Designing a minibinder against a DUF6879 domain-containing protein from Pilimelia anulata

A phenylalanine on one of the target's helices marks this site, with a glycine- and proline-containing loop on one side and charged residues on the other. The target is a DUF6879 domain-containing protein from Pilimelia anulata, possibly a single domain of it, and the binder is a helical design of 81 residues.

Target sequence: MLHEVDRDEFVARYSAIEREWVHMELRDFYGVPGDFEAFAQWRRGEPVDNSYLDDWHALVSRLSGEGKSLRRIKVVCEPLGEYHRFSYETIDDIVRAGEPTRWCGRDKLTALRLPATDFYVLDQRTAMFLHYDGQGVVSKRLVTEDPELVRFCRAVFEDVWPLATDHHDYRPRI

Starting binder: NPLRAVFTAEELELFYRLLERSDPSEVSRLERSLERRLARLEDSGDDSPEVRRRKAALRVLLRIIREFKKTGKRSWSFDER

Here is the predicted structure of the unmutated complex.
């Protein structure tokens, strides 16, 4: 059973993991309030001040320092659009802090069954989903502990992970 | 329109969409984050054109957020040109 949660509960759940998360991102663009000004600076060719990532960096550093595993896949269309070119240039500090991130071209996933939207799987027990409107802004956050859905999302992540390229080895087509 | 000197209409539309979809606590967290960023730039003593533009941009966004928190509405229309 899927049920809706607000942002605070969504954040509280992934902040309180016991062992791990896996996180799959499926969009080419995200409307995120916290990175709005940095992305605008980047589009103008200006140096980007990464302080918009301070809170995320602190969370990742804490969880990784506690020995927890935080894996992320970014499924992208190449040549990369502007948002992912920005993201590629700016996430290195997060990856080094303890969230290994791999990039996967969507064309490698043609025959795979994927969830309709971005998800986390927490501790192999909880699946959480982020739905977006047509402008890339989060419109709904769903949570489930249904074992079948959790296993499905986790298996998808694990099937894609070996197809994806580690951030430090990734050389995107632009 | 002084906001358009800093941001395109498309950027401002996106920013207002982000505020409209955010709950009050998320808007308040964003406001505090932008205040911290602005304070660091003001304390840096860096007076380069690039830093002046960043400070102006942050002041614009903070003005938008504060008016949005008071009224629940946009501070101007994108049809103003």
């Amino acid at each position: 059973m899927l049920h809706e949660v607000d942002r605070d509960e969504f954040v509280a759940r992934y902040s309180a993991i016991e062992r791990e998360w896996v996180h799959m991102e499926l969009r080419d663009f995200y409307g995120v309030p916290g990175d709005f000004e940095a992305f605008a600076q980047w589009r103008r060719g200006e140096p980007v001040d990464n302080s918009y990532l301070d809170d995320w960096h602190a969370l990742v550093s804490r969880l990784s320092g506690e020995g927890k595993s935080l894996r992320r896949i970014k499924v992208v269309c190449e040549p990369l659009g502007e948002y992912h070119r920005f993201s590629y240039e700016t996430i290195d500090d997060i990856v080094r802090a303890g969230e290994p991130t791999r990039w996967c071209g969507r064309d490698k996933l043609t025959a795979l069954r994927l969830p309709a939207t971005d998800f986390y799987v927490l501790d192999q027990r909880t699946a959480m989903f982020l739905h977006y409107d047509g402008q890339g802004v989060v419109s709904k956050r769903l949570v489930t502990e249904d074992p079948e859905l959790v296993r499905f999302c986790r298996a998808v992540f694990e099937d894609v992970w070996p197809l994806a390229t580690d951030h430090h080895d990734y050389r995107p087509r632009i | 329109n002084p906001l358009r000197a800093v941001f395109t209409a498309e950027e401002l539309e996106l920013f207002y969409r982000l505020l409209e979809r955010s709950d009050p606590s998320e808007v308040s967290r964003l406001e505090r984050s932008l205040e911290r960023r602005l304070a660091r730039l003001e304390d840096s003593g860096d007076d380069s054109p690039e830093v002046r533009r960043r400070k102006a941009a942050l002041r614009v966004l903070l003005r938008i957020i504060r008016e949005f928190k008071k009224t629940g509405k946009r501070s101007w229309s994108f049809d103003e040109r």

Every complex here is a computed model, so the contacts and binding outcomes are predictions rather than measurements. Each candidate edits the running best binder. Target residues are labelled as such, and all others belong to the binder.

1. F7Y edits a loop residue that rests against target F36 and A40. The predicted interaction benefits greatly, and this becomes the running best. Tyrosine keeps both contacts and adds packing and a hydrogen bond with target E37. The likely advantage is that one side chain serves both the nonpolar patch and the neighboring carboxylate.

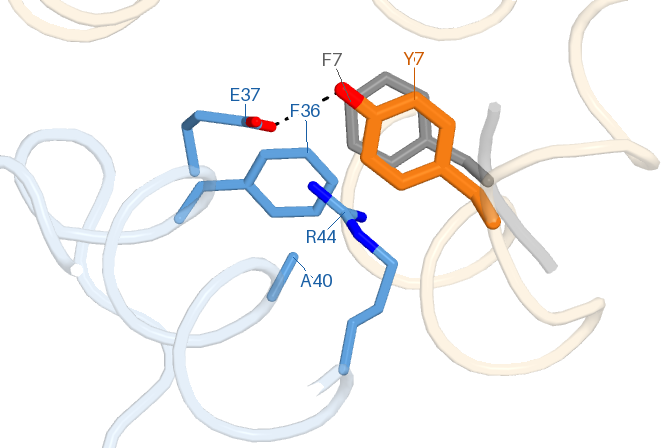
F7Y, with the old side chain in gray, the new one in orange, and target F36, E37, A40 and R44 in blue. Only one of the repeated predictions is pictured each time, with dashes for its possible hydrogen bonds; the text counts only contacts that most of the models share.

2. E26F replaces a helix 2 glutamate that lies against target R7 and forms a salt bridge with target R141. Versus the running best, it is predicted to bind far worse. The ring contacts target R7 and P33, but a bulky hydrophobe probably suits this charged edge poorly.

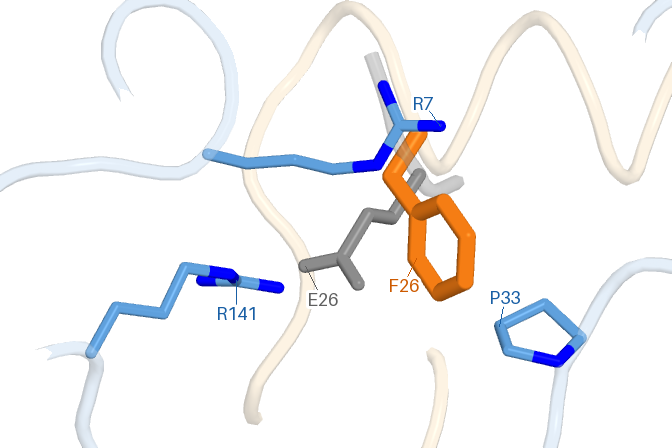
E26F beside target R7, P33 and R141.

3. L14Y/R54K changes a helix 1 leucine touching target G31 and F36, and a helix 3 arginine that lies against target R44 and pairs with target E46. The combination is expected to weaken binding sharply. Y14 retains target F36, K54 only grazes the surface, and the binder shifts, losing the Y7 hydrogen bond. This candidate alone cannot separate the two edits.

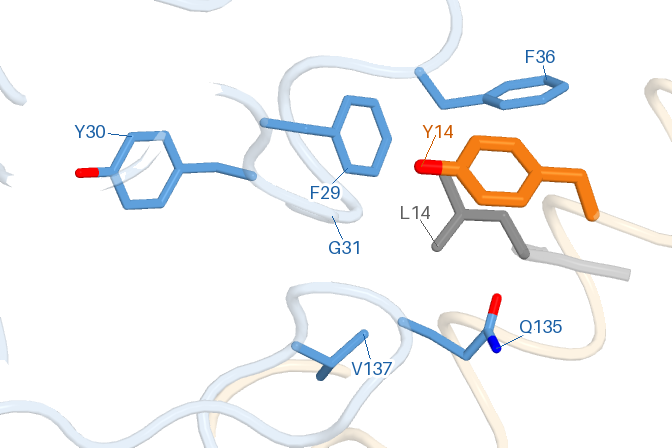
L14Y near target F29, G31 and F36.

4. E11L/R21Y alters helix 1, where E11 touches target F36 and pairs with target R43, and R21 skims target D133 and V137. The modelled interaction suffers badly. L11 meets target F36 and A40, and Y21 meets target Q135 and V137, but the pose moves. The added packing may not repay the lost salt bridge.

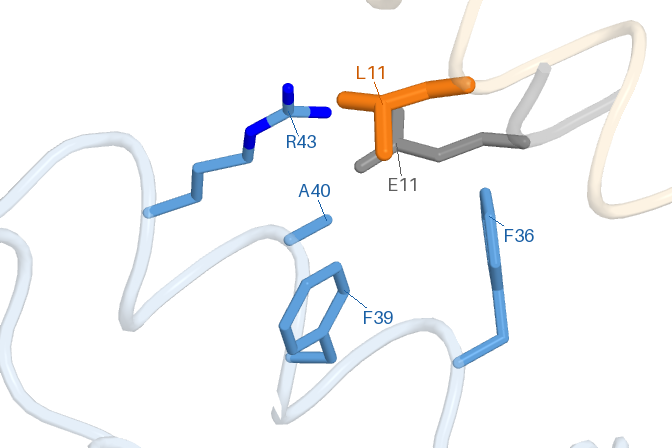
E11L with target F36, F39, A40 and R43.

5. Y7R replaces the ring that contacts target F36, E37 and A40. Predicted binding is far worse than for the running best. Arginine forms a salt bridge with target E37, but gives up the packing and brings positive charge near target R44. Reaching the carboxylate is apparently not enough.

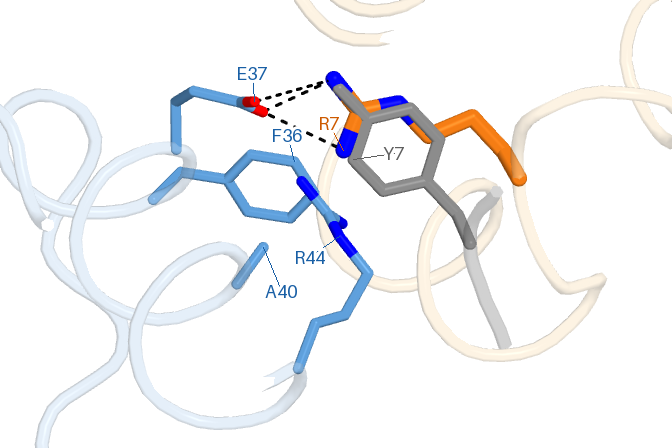
Y7R with target F36, E37, A40 and R44.

6. S25F removes a helix 2 serine that hydrogen-bonds to target D8. It is expected to leave binding about as is, and is not kept. The ring settles against target R7, perhaps trading one modest peripheral contact for another.

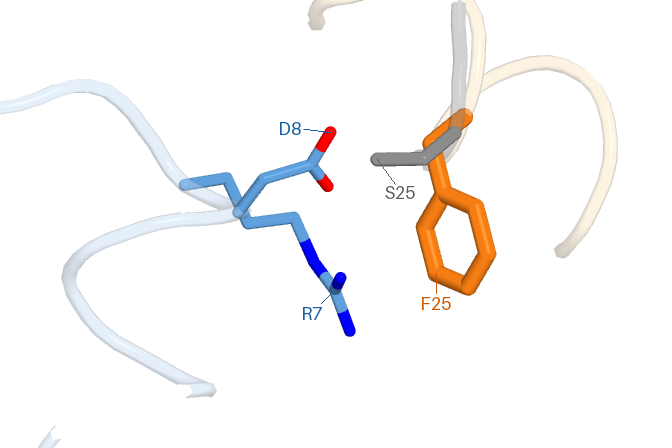
S25F beside target R7 and D8.

7. E26G/R36K removes the glutamate contacting target R7 and R141, and swaps a helix 2 arginine that brushes target S51 and Y52. The predicted interaction benefits, and both edits join the running best. G26 is only just in reach of target P33, as is K36 of target S51, so the contacts do not explain the gain. The E26 salt bridge does appear dispensable.

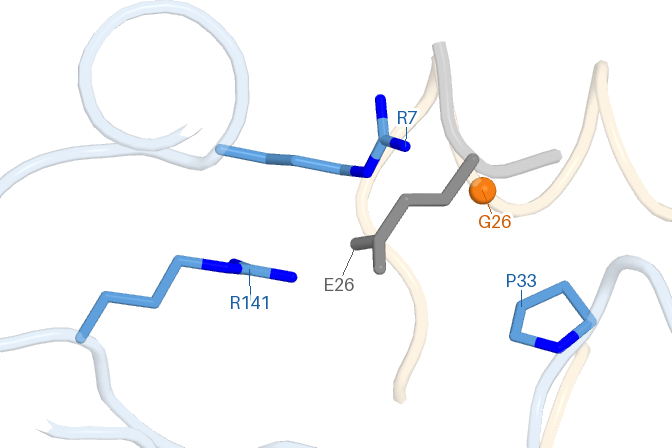
E26G beside target R7, P33 and R141.

8. F15L shrinks a helix 1 residue lying against target F36. Versus the running best, it binds worse in the model. Leucine still reaches the same partner, which suggests that the size or aromatic character of phenylalanine matters.

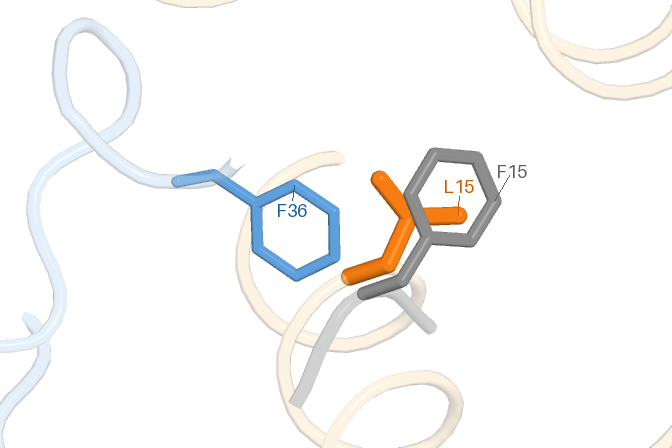
F15L next to target F36.

9. L14Y alone replaces a leucine that now contacts just target F36. It is expected to leave binding essentially unchanged, and is not kept. Tyrosine spreads across target F29, G31 and F36, while L18 loses target V32 and V137, possibly cancelling the gain. This casts suspicion on R54K in candidate 3, although the background differs.

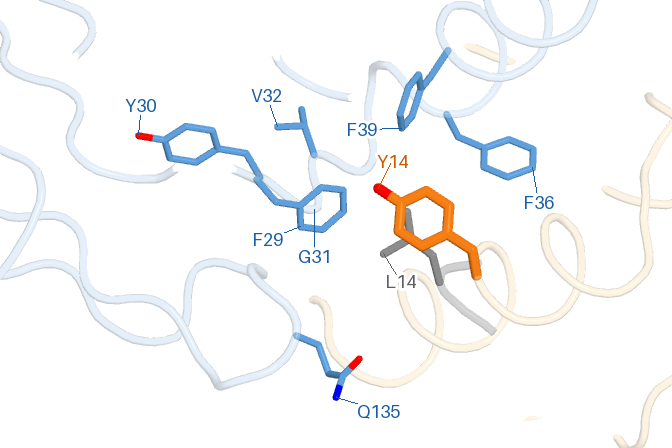
L14Y among target F29, G31, V32 and F36.

10. Y7F/L34I removes the hydroxyl bonded to target E37 and reshapes a helix 2 leucine touching that same glutamate. The computed interaction suffers heavily. I34 keeps its contact, whereas F7 holds only target F36 and A40. Given candidate 1, the missing hydrogen bond is the likelier cause.

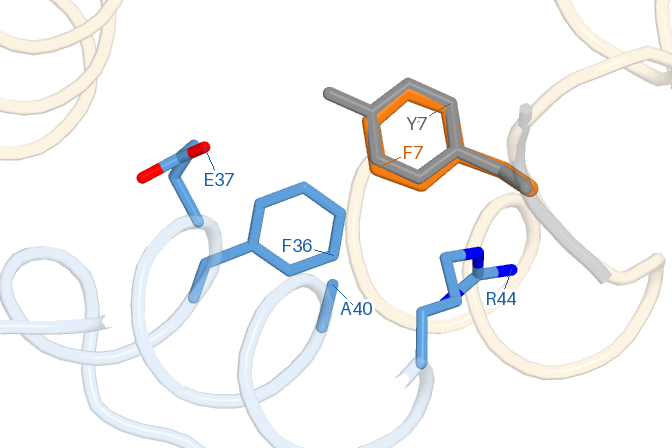
Y7F with target F36, E37, A40 and R44.

11. R17E/R37K edits two arginines. R17 in helix 1 pairs with target D133 and hydrogen-bonds to target Q135, while R37 in helix 2 lies along target E37 and Q41 and pairs with target E46. Predicted binding falls far below the running best. Packing survives, but both salt bridges vanish, and E17 sits near target D133, where repulsion is plausible.

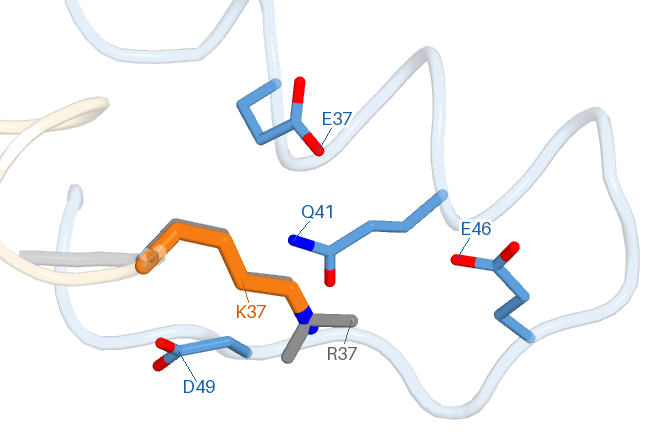
R37K with target E37, Q41, E46 and D49.

12. L14Y/R37V changes the leucine on target F36 and the arginine contacting target E37, Q41 and E46. It is expected to improve binding, and both edits are carried forward. Y14 again covers target F29, G31 and F36, and V37 fits against target E37 and D49. S33 gains a hydrogen bond to the backbone of target G34, and K36 a salt bridge with target D54. Since L14Y alone is neutral, R37V seems to make the difference, by itself or with Y14, perhaps by letting helix 2 seat more snugly.

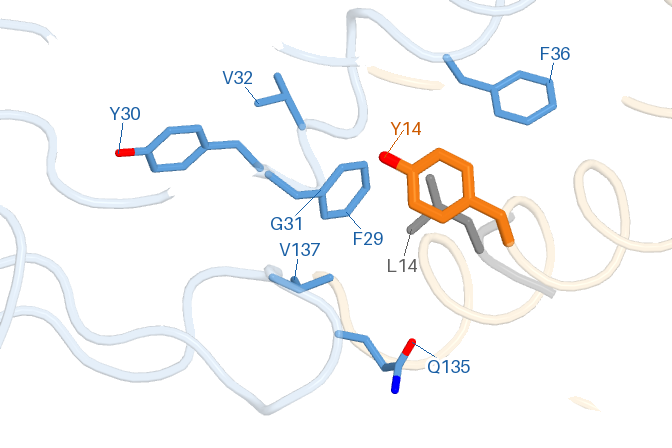
L14Y among target F29, G31, F36 and V137.

13. K36P/R54N replaces the residues forming salt bridges with target D54 and E46, respectively. The predicted interaction suffers greatly. P36 makes no lasting contact, N54 only skims target Q41, and Y7, Y14 and L30 each lose some packing. Both the lost charge pairs and proline's tendency to disrupt helices could contribute.

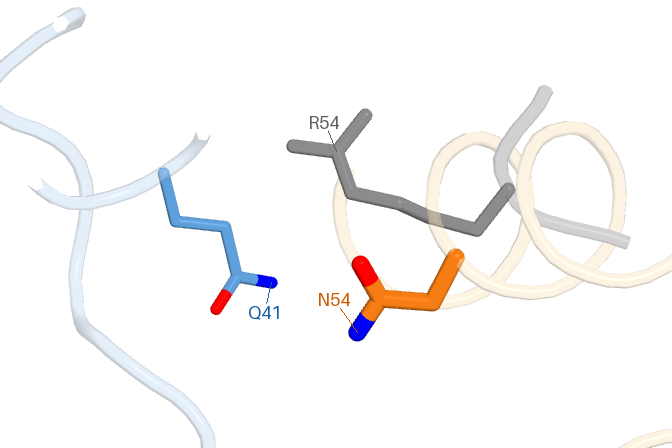
R54N near target Q41, with the old binder laid onto the new pose.

14. Y14Q/S33A removes the ring covering target F29, G31 and F36, and the helix 2 hydroxyl bonded to target G34. It is predicted to bind about as well as the running best, which stays in place. Q14 makes only glancing contacts, and A33 still touches target G34 without the hydrogen bond. Neither lost feature seems essential.

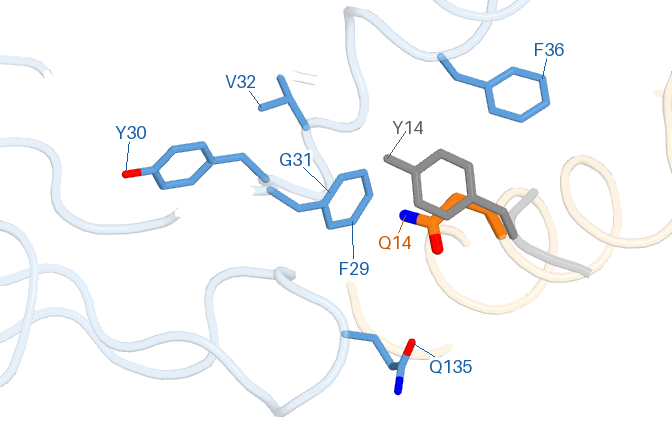
Y14Q with target F29, G31, F36 and Q135.

15. R17S shortens an arginine that now only leans on target Q135. It is expected to leave binding much as is, and is not kept. Serine hardly reaches that glutamine, so the contact probably contributes little.

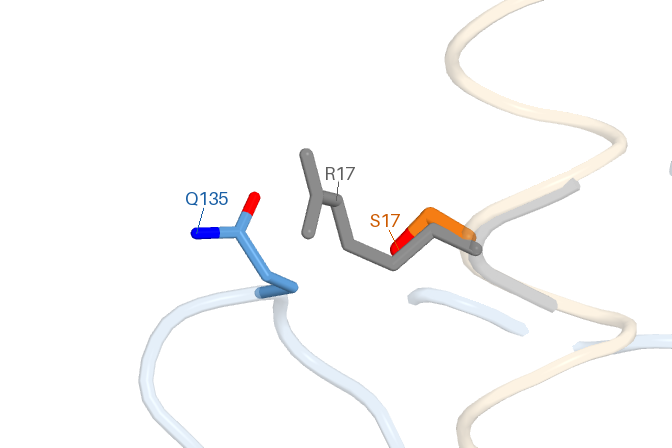
R17S next to target Q135.

16. E11I/L58V replaces the glutamate paired with target R43 and a helix 3 leucine resting on target E37. The modelled interaction suffers severely. The binder cannot be placed reliably, so there are no new contacts to interpret. Losing the charge or putting two beta-branched residues into helices might be responsible.

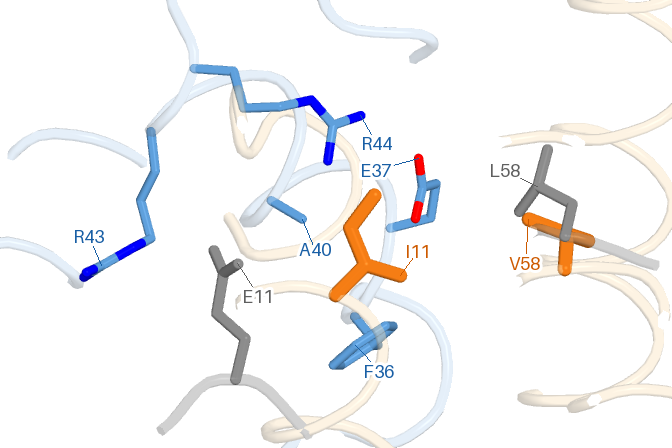
E11I/L58V laid onto the earlier design's pose, with target F36, E37, A40, R43 and R44.

17. R21H/L58E changes an arginine that now pairs with target D133 and touches target V137, plus the leucine on target E37. Versus the running best, it is predicted to bind worse. H21 hydrogen-bonds to target D133, but E58 puts negative charge beside target E37, and K36 loses its salt bridge. Repulsion is a reasonable guess, though neither edit is isolated.

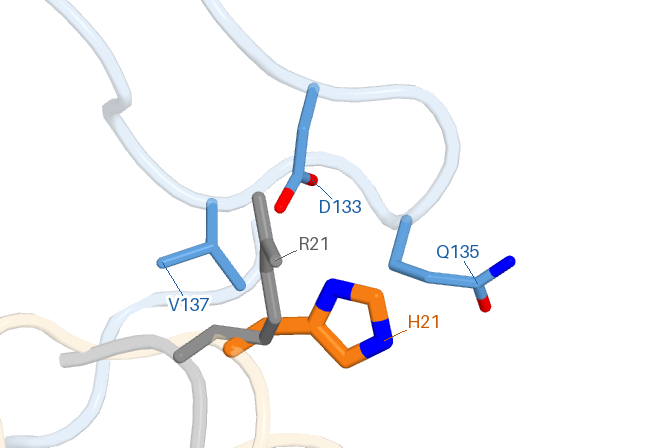
R21H with target D133, Q135 and V137.

18. Y14M/R54K replaces the tyrosine on target F29, G31 and F36, and the arginine against target R44 and E46. It is expected to weaken binding. M14 loses target F36, while K54 keeps the salt bridge with target E46 but not the packing. Position 14 tolerates other changes, so arginine's broader contact may be what is missed.

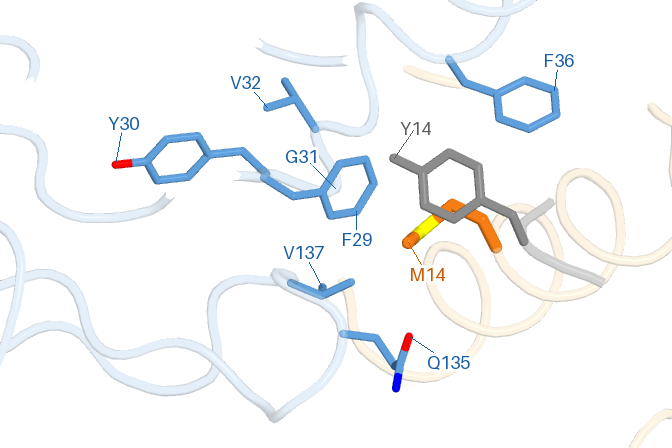
Y14M among target F29, G31 and F36.

The overall best is candidate 12, which carries F7Y/L14Y/E26G/R36K/R37V and is predicted to bind far better than the starting design.

Final binder: NPLRAVYTAEELEYFYRLLERSDPSGVSRLERSLEKVLARLEDSGDDSPEVRRRKAALRVLLRIIREFKKTGKRSWSFDER

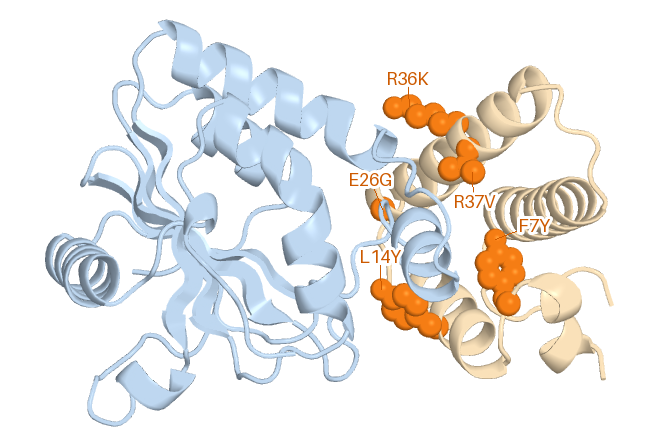
The final complex, with the target in pale blue, the binder in pale orange and side chains that differ from the start as orange spheres.

The predictions favor a binder that surrounds target F36 with nonpolar side chains and offers target E37 a hydrogen bond. Tyrosine at position 7 does both and has the clearest support. Phenylalanine is preferred over leucine at 15, while L18 and L30, neither of them edited, cover target P33 and F36. L34, V37 and L58 provide aliphatic packing along target E37.

Around that core, the models favor E11 facing target R43, K36 facing target D54, and R54 facing target E46, although this evidence comes from paired edits. Positions 14, 17, 25 and 33 appear more forgiving. The predictions argue against losing the tyrosine at 7 or placing a bulky ring at 26 and, less certainly, against hydrophobes at 11, proline at 36, shorter side chains at 54, and acids at 17 or 58, next to target D133 and E37.